The target is an Smr domain-containing protein from unclassified Chloroflexota: MRRKQRSKTLPSVIRTGIYSSESAGLELDLHRLTIDEALPKVDQFLYDAYVSRVYSVRIVHGKGTGVLRSAVRGYLPQHHLVKSFRLAGREEGGVGVTIVKLVDK

The starting binder is an antibody Fv: VH: QVQLQQSGAELARPGASVKLSCKASGYTFTDYDMNWVKQRTGQGLEWIGEISPEFGDTYYNEKFKGKATLTADKSSSTAYMQLSSLTSEDSAVYFCTRSTDYYSDNGGAFPYWGQGTLVTVSA VL: QAVVTQESALTTSPGETVTLTCRSSTGAITRYNIVNWVQEKPDHLFTGLIGGTSNRAPGVPARFSGSLIGDKAALTITGAQTEDEAIYFCALITDYGTVFGGGTKLTVL

The site spans target helix residues I35 to D43 and V67 to Q78, with nearby loops and strand residues F85 to L87. Binder residues are marked HC (heavy chain) or LC (light chain), and unmarked residues are the target's. Numbering is sequential along each chain. All structures and outcomes here come from computation, not experiment. The starting Fv is the first working design.

Can I swap D to Q at HC position 33 and I to W at LC position 93 without losing binding? HC D33 forms a salt bridge with R69, and LC I93 grazes I35.

Result: No, predicted binding drops sharply. The complex cannot be modelled reliably. Lost charge or added bulk could be responsible.

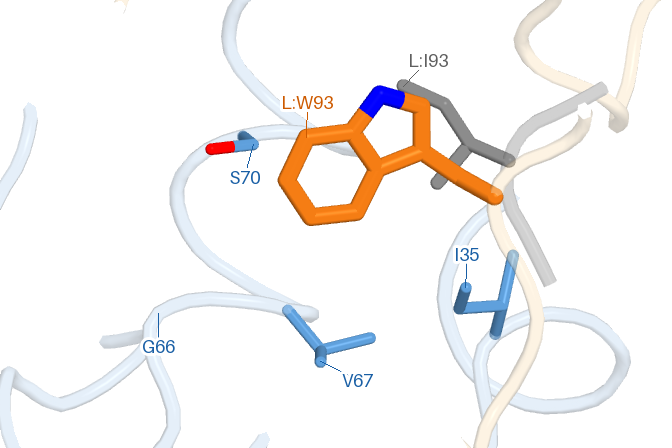
I to W at LC position 93 near I35 and S70, with the old side chain gray, the new one orange and target residues blue. Each close-up shows one of several predicted models, with close polar atoms joined by dashes; the text counts only contacts that most of the models share.

How does swapping T to E at HC position 100 alter the interaction? The threonine lightly touches R73.

Result: The predicted interaction is diminished. Glutamate rests against R73, but no salt bridge appears, and the contacts do not explain the loss.

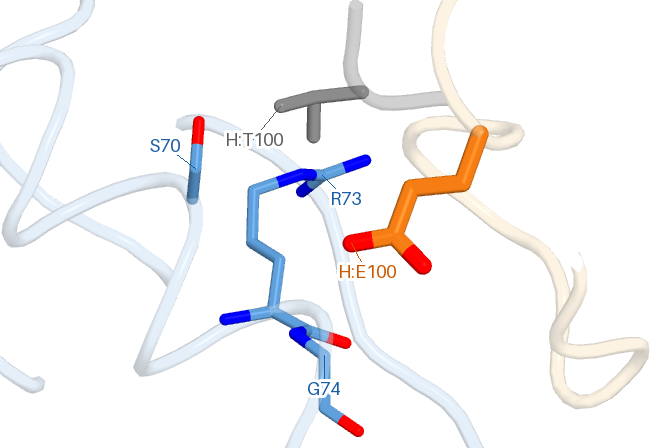
T to E at HC position 100, beside S70, R73 and G74.

Is T to I at HC position 100, with D to F at LC position 95, an improvement? HC T100 grazes R73, while LC D95 contacts T34 and I35 and hydrogen bonds to the I35 backbone.

Result: No, it is a large predicted step backward, with no dependable pose. Phenylalanine cannot make that hydrogen bond, though either swap may contribute.

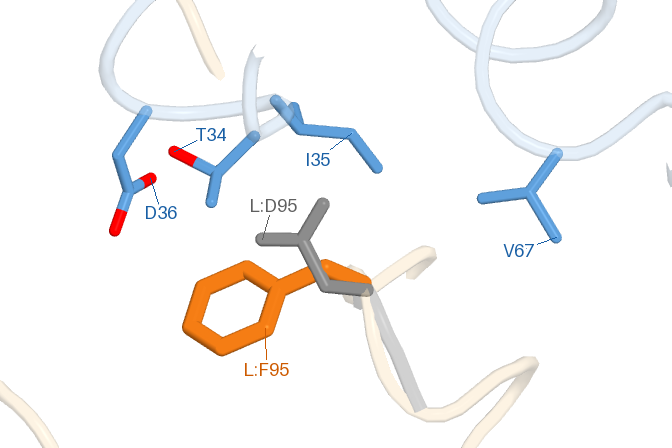
D to F at LC position 95, laid onto the earlier pose near T34 and I35.

Can I safely swap E to R at HC position 50 and S to A at HC position 104? HC E50 brushes G66 and S70, and HC S104 sits against F85.

Result: No, binding is expected to drop, and the binder's placement becomes uncertain. A positive charge near R69 may be unwelcome, but the two swaps are not separated.

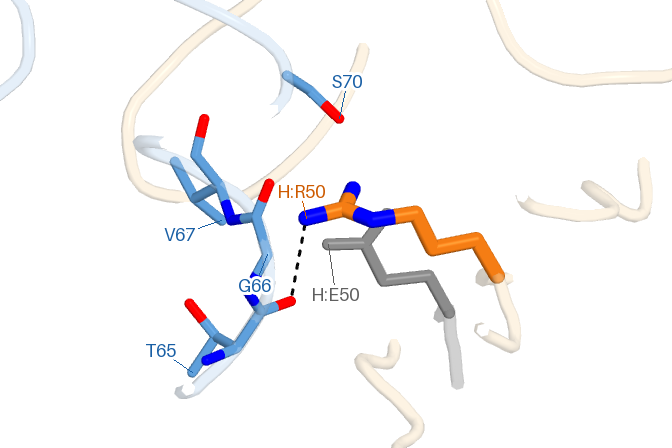
E to R at HC position 50, near G66, V67 and S70.

What happens with E to M at HC position 50 and Y to G at LC position 32? HC E50 skims G66 and S70. LC Y32 lies against L39, P40, D43 and Y75, hydrogen bonding to D43.

Result: The computed interaction is greatly diminished, and no clear pose emerges. Glycine offers neither ring nor hydroxyl, a plausible cost, although losing the HC acid may matter too.

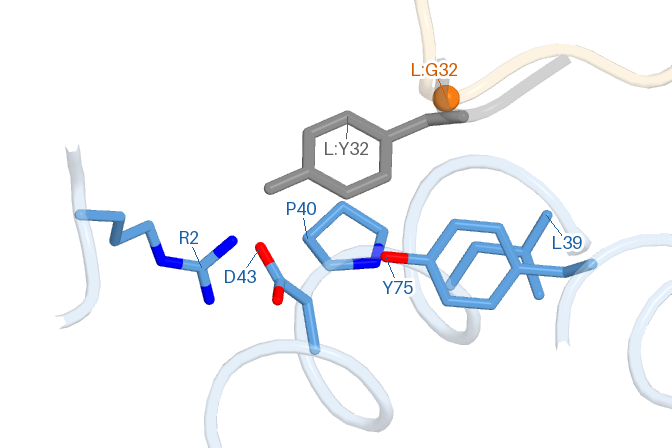
Y to G at LC position 32, laid onto the earlier pose by L39, P40, D43 and Y75.

Does I to L at LC position 93 improve on the working design? The isoleucine only just reaches I35.

Result: Yes, it is a predicted improvement, and the swap is kept. Leucine nestles against I35, S70 and A71. It is equally large but branches farther from the backbone, which probably fits this patch better.

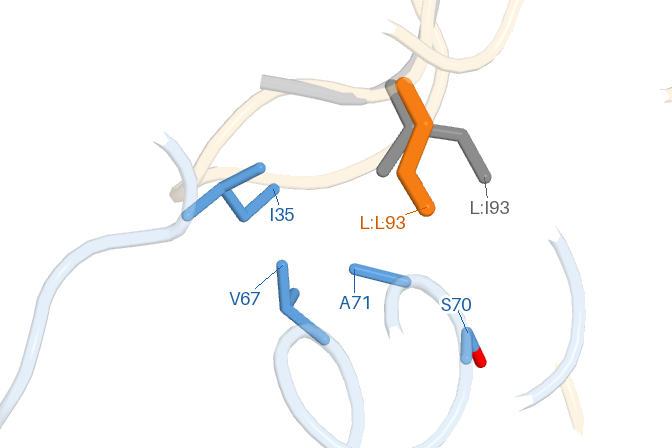
I to L at LC position 93, among I35, V67, S70 and A71.

Can I order D to F at LC position 95 alone without losing binding? The aspartate touches T34 and I35 and accepts a hydrogen bond from the I35 backbone.

Result: No, predicted binding falls steeply, leaving no trustworthy pose. This swap is enough by itself, probably because a bulky nonpolar ring cannot satisfy the backbone NH.

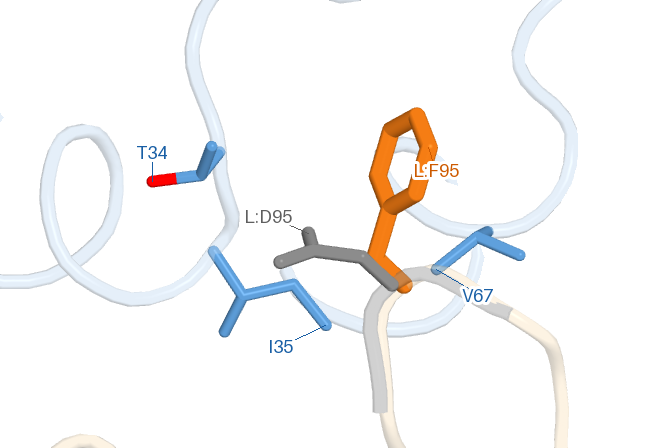
D to F at LC position 95, overlaid on the earlier pose with T34, I35 and V67.

How do G to L at LC position 52 and D to N at LC position 95 affect the interaction? LC G52 grazes G74 and Q78, and LC D95 holds the I35 backbone beside T34.

Result: The modelled interaction is much weaker, and its geometry is unresolved. Asparagine can still accept hydrogen bonds, so the cause may be lost charge or crowding by leucine.

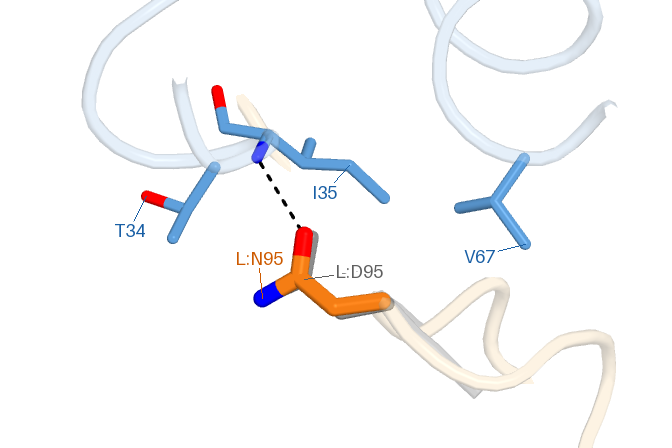
D to N at LC position 95, near T34, I35 and V67.

Is the design better with D to G at both HC position 33 and LC position 95? These aspartates engage R69 and the I35 backbone, respectively.

Result: No, it is predicted to be far worse and cannot be placed with confidence. Removing two polar anchors is the likely reason, with each one's share unknown.

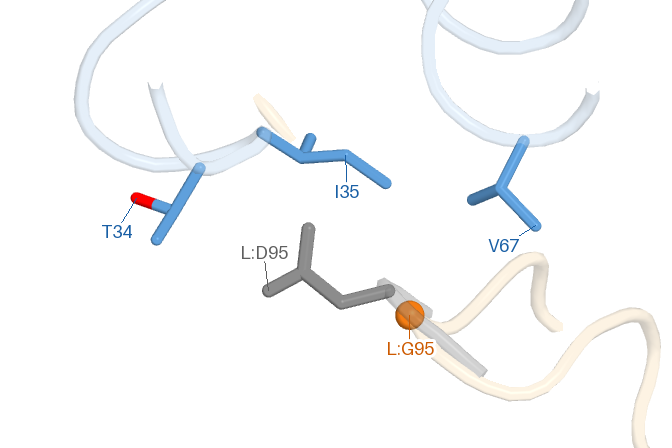
D to G at LC position 95, beside T34, I35 and V67.

Will binding hold if I swap D to A at HC position 57 and N to W at HC position 106? HC D57 brushes K63 and V95, while HC N106 has no consistent target contact.

Result: No, binding is expected to drop heavily. There is no reliable pose, and the sparse original contacts do not explain why.

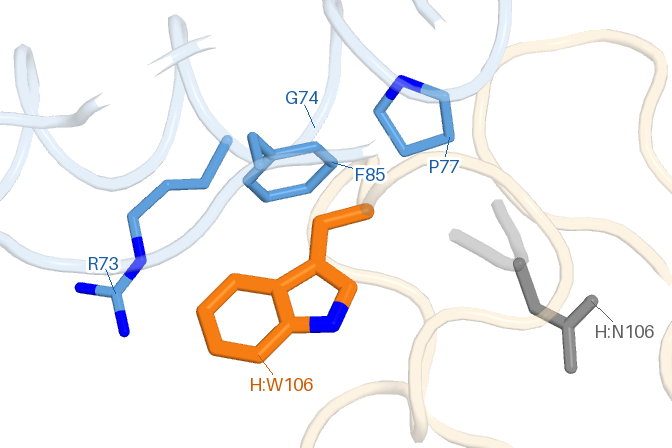
N to W at HC position 106, laid onto the earlier pose near R73, P77 and F85.

What does T to V at LC position 94 do to the interaction? The threonine lightly touches I35 and V67.

Result: The predicted interaction is diminished. Valine keeps both light touches, and HC D105 gains contact with F85, so the contacts give no explanation. The hydroxyl may help shape the binder's loop.

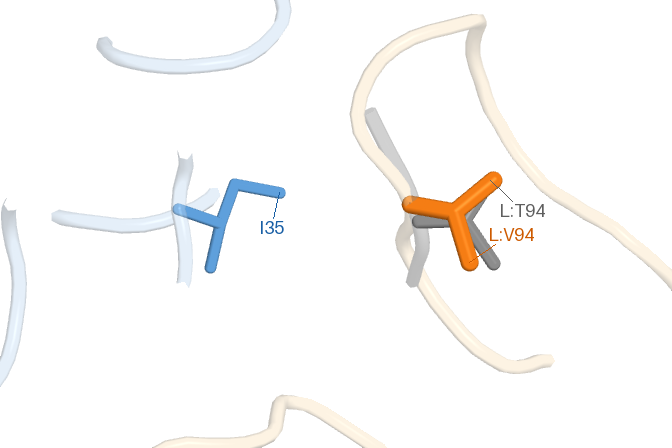
T to V at LC position 94, next to I35.

Are S to L at HC position 52 and F to L at HC position 55 an improvement? HC S52 hydrogen bonds to R69, and HC F55 leans on V95.

Result: Yes, predicted binding improves, and both join the working design. HC L52 lies against R69, HC L55 still meets V95, and HC Y59 trades V67 for G66. Packing along the arginine may outweigh the lost hydrogen bond, but neither swap is tested alone.

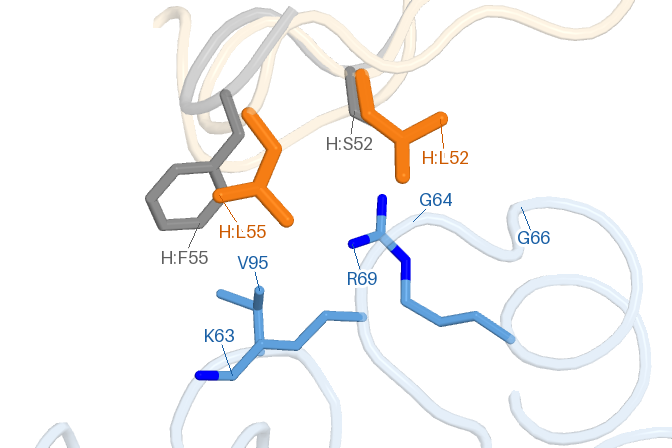
S to L at HC position 52 and F to L at HC position 55 near R69 and V95, with the old binder laid onto the new pose.

Can I order D to P at HC position 101 and Y to G at HC position 103 without losing binding? Both old residues graze R73, and the tyrosine also brushes F85.

Result: Yes, binding is predicted to improve greatly, and both are kept. HC P101 only skims R73, and HC G103 skims F85. The gains appear in their neighbours: HC S99 and the HC T100 backbone hydrogen bond to R73, and HC Y102 reaches R69. Together, rigid proline and flexible glycine probably reshape the loop.

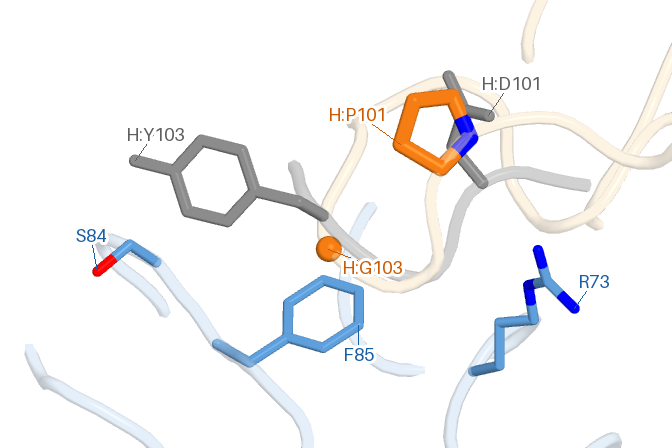
D to P at HC position 101 and Y to G at HC position 103, near R73 and F85.

How do L to K at HC position 52 and Y to I at LC position 96 alter the interaction? HC L52 rests on R69, and LC Y96 just reaches V67.

Result: The computed interaction is greatly diminished. Lysine still touches R69 but brings a like charge close. HC D33 and HC E50 lose their salt bridges to R69, and HC S99 its bond to R73. LC I96 makes no steady contact, while LC D95 gains packing against I35. Repulsion is a likely cause, though not isolated.

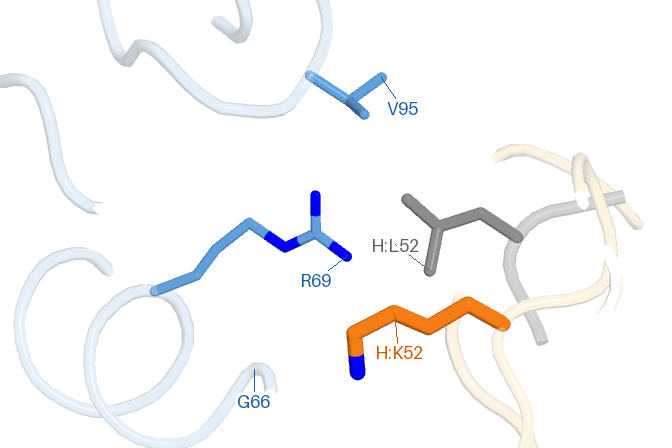
L to K at HC position 52, beside G66, R69 and V95.

Does G to D at HC position 108, with Y to P at LC position 32, beat the working design? HC G108 grazes R73. LC Y32 covers L39, P40 and Y75 and hydrogen bonds to D43.

Result: No, it is a large predicted setback with no credible pose. Losing the tyrosine is again a suspect, and again a second swap clouds the verdict.

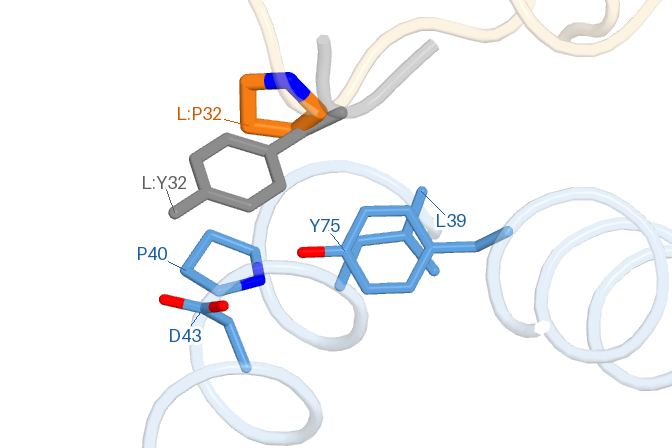
Y to P at LC position 32, facing L39, P40, D43 and Y75.

Can I swap Y to E at HC position 102 and keep binding? The tyrosine contacts R69, R73, F85, R86, L87 and T98, hydrogen bonding to T98.

Result: No, predicted binding drops sharply. Glutamate forms a salt bridge with R73 and a hydrogen bond to the L87 backbone, but HC S99 loses its bond to R73. The new polar contacts apparently cannot replace the ring's broad packing.

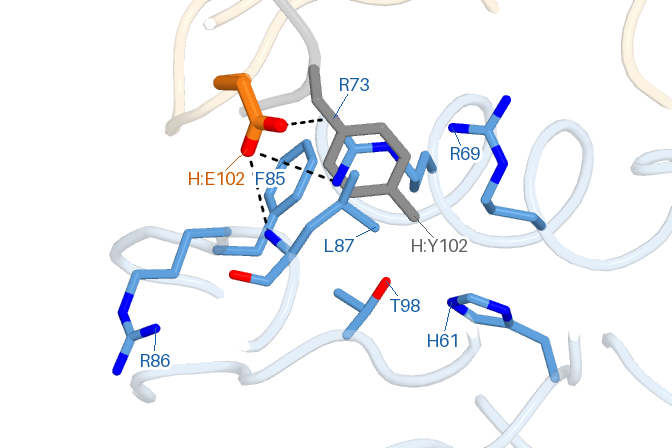
Y to E at HC position 102, among R69, R73, F85, L87 and T98.

The best design, predicted to bind far better than the start, carries LC L93 and HC L52, L55, P101 and G103: VH: QVQLQQSGAELARPGASVKLSCKASGYTFTDYDMNWVKQRTGQGLEWIGEILPELGDTYYNEKFKGKATLTADKSSSTAYMQLSSLTSEDSAVYFCTRSTPYGSDNGGAFPYWGQGTLVTVSA VL: QAVVTQESALTTSPGETVTLTCRSSTGAITRYNIVNWVQEKPDHLFTGLIGGTSNRAPGVPARFSGSLIGDKAALTITGAQTEDEAIYFCALLTDYGTVFGGGTKLTVL

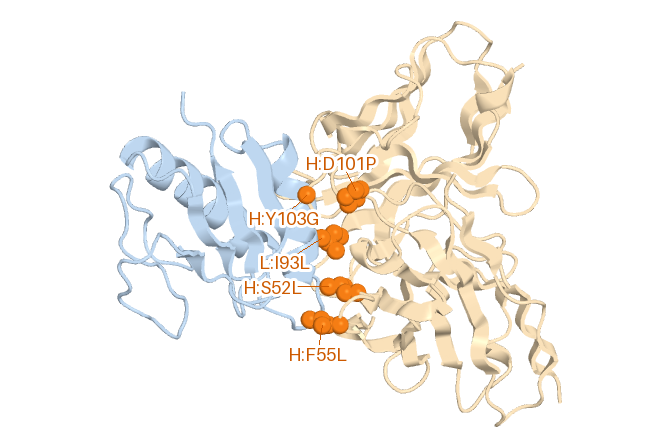
The final complex, with the target pale blue, the binder pale orange and changed side chains as orange spheres.

What does this target want from a binder? Around R69 and R73, the predictions favor acids at HC 33 and 50, hydrogen bonds from HC S99 and the HC T100 backbone, and a tyrosine at HC 102 that extends to the target's strands. Leucines at HC 52 and 55 are favored as a pair, as are HC P101 and HC G103, while HC Y59 covers the K63 to G66 loop.

Along the helices, the favored design pairs LC R31 with D43, packs with aromatic LC Y32 and aliphatic LC I34 and LC L93, and holds the I35 backbone with LC D95. The predictions argue against phenylalanine at LC 95, valine at LC 94 and glutamate at HC 100 or 102, so an acid near an arginine is no automatic gain. Less certainly, since the swaps come in pairs, they disfavor adding positive charge near R69 or removing LC Y32.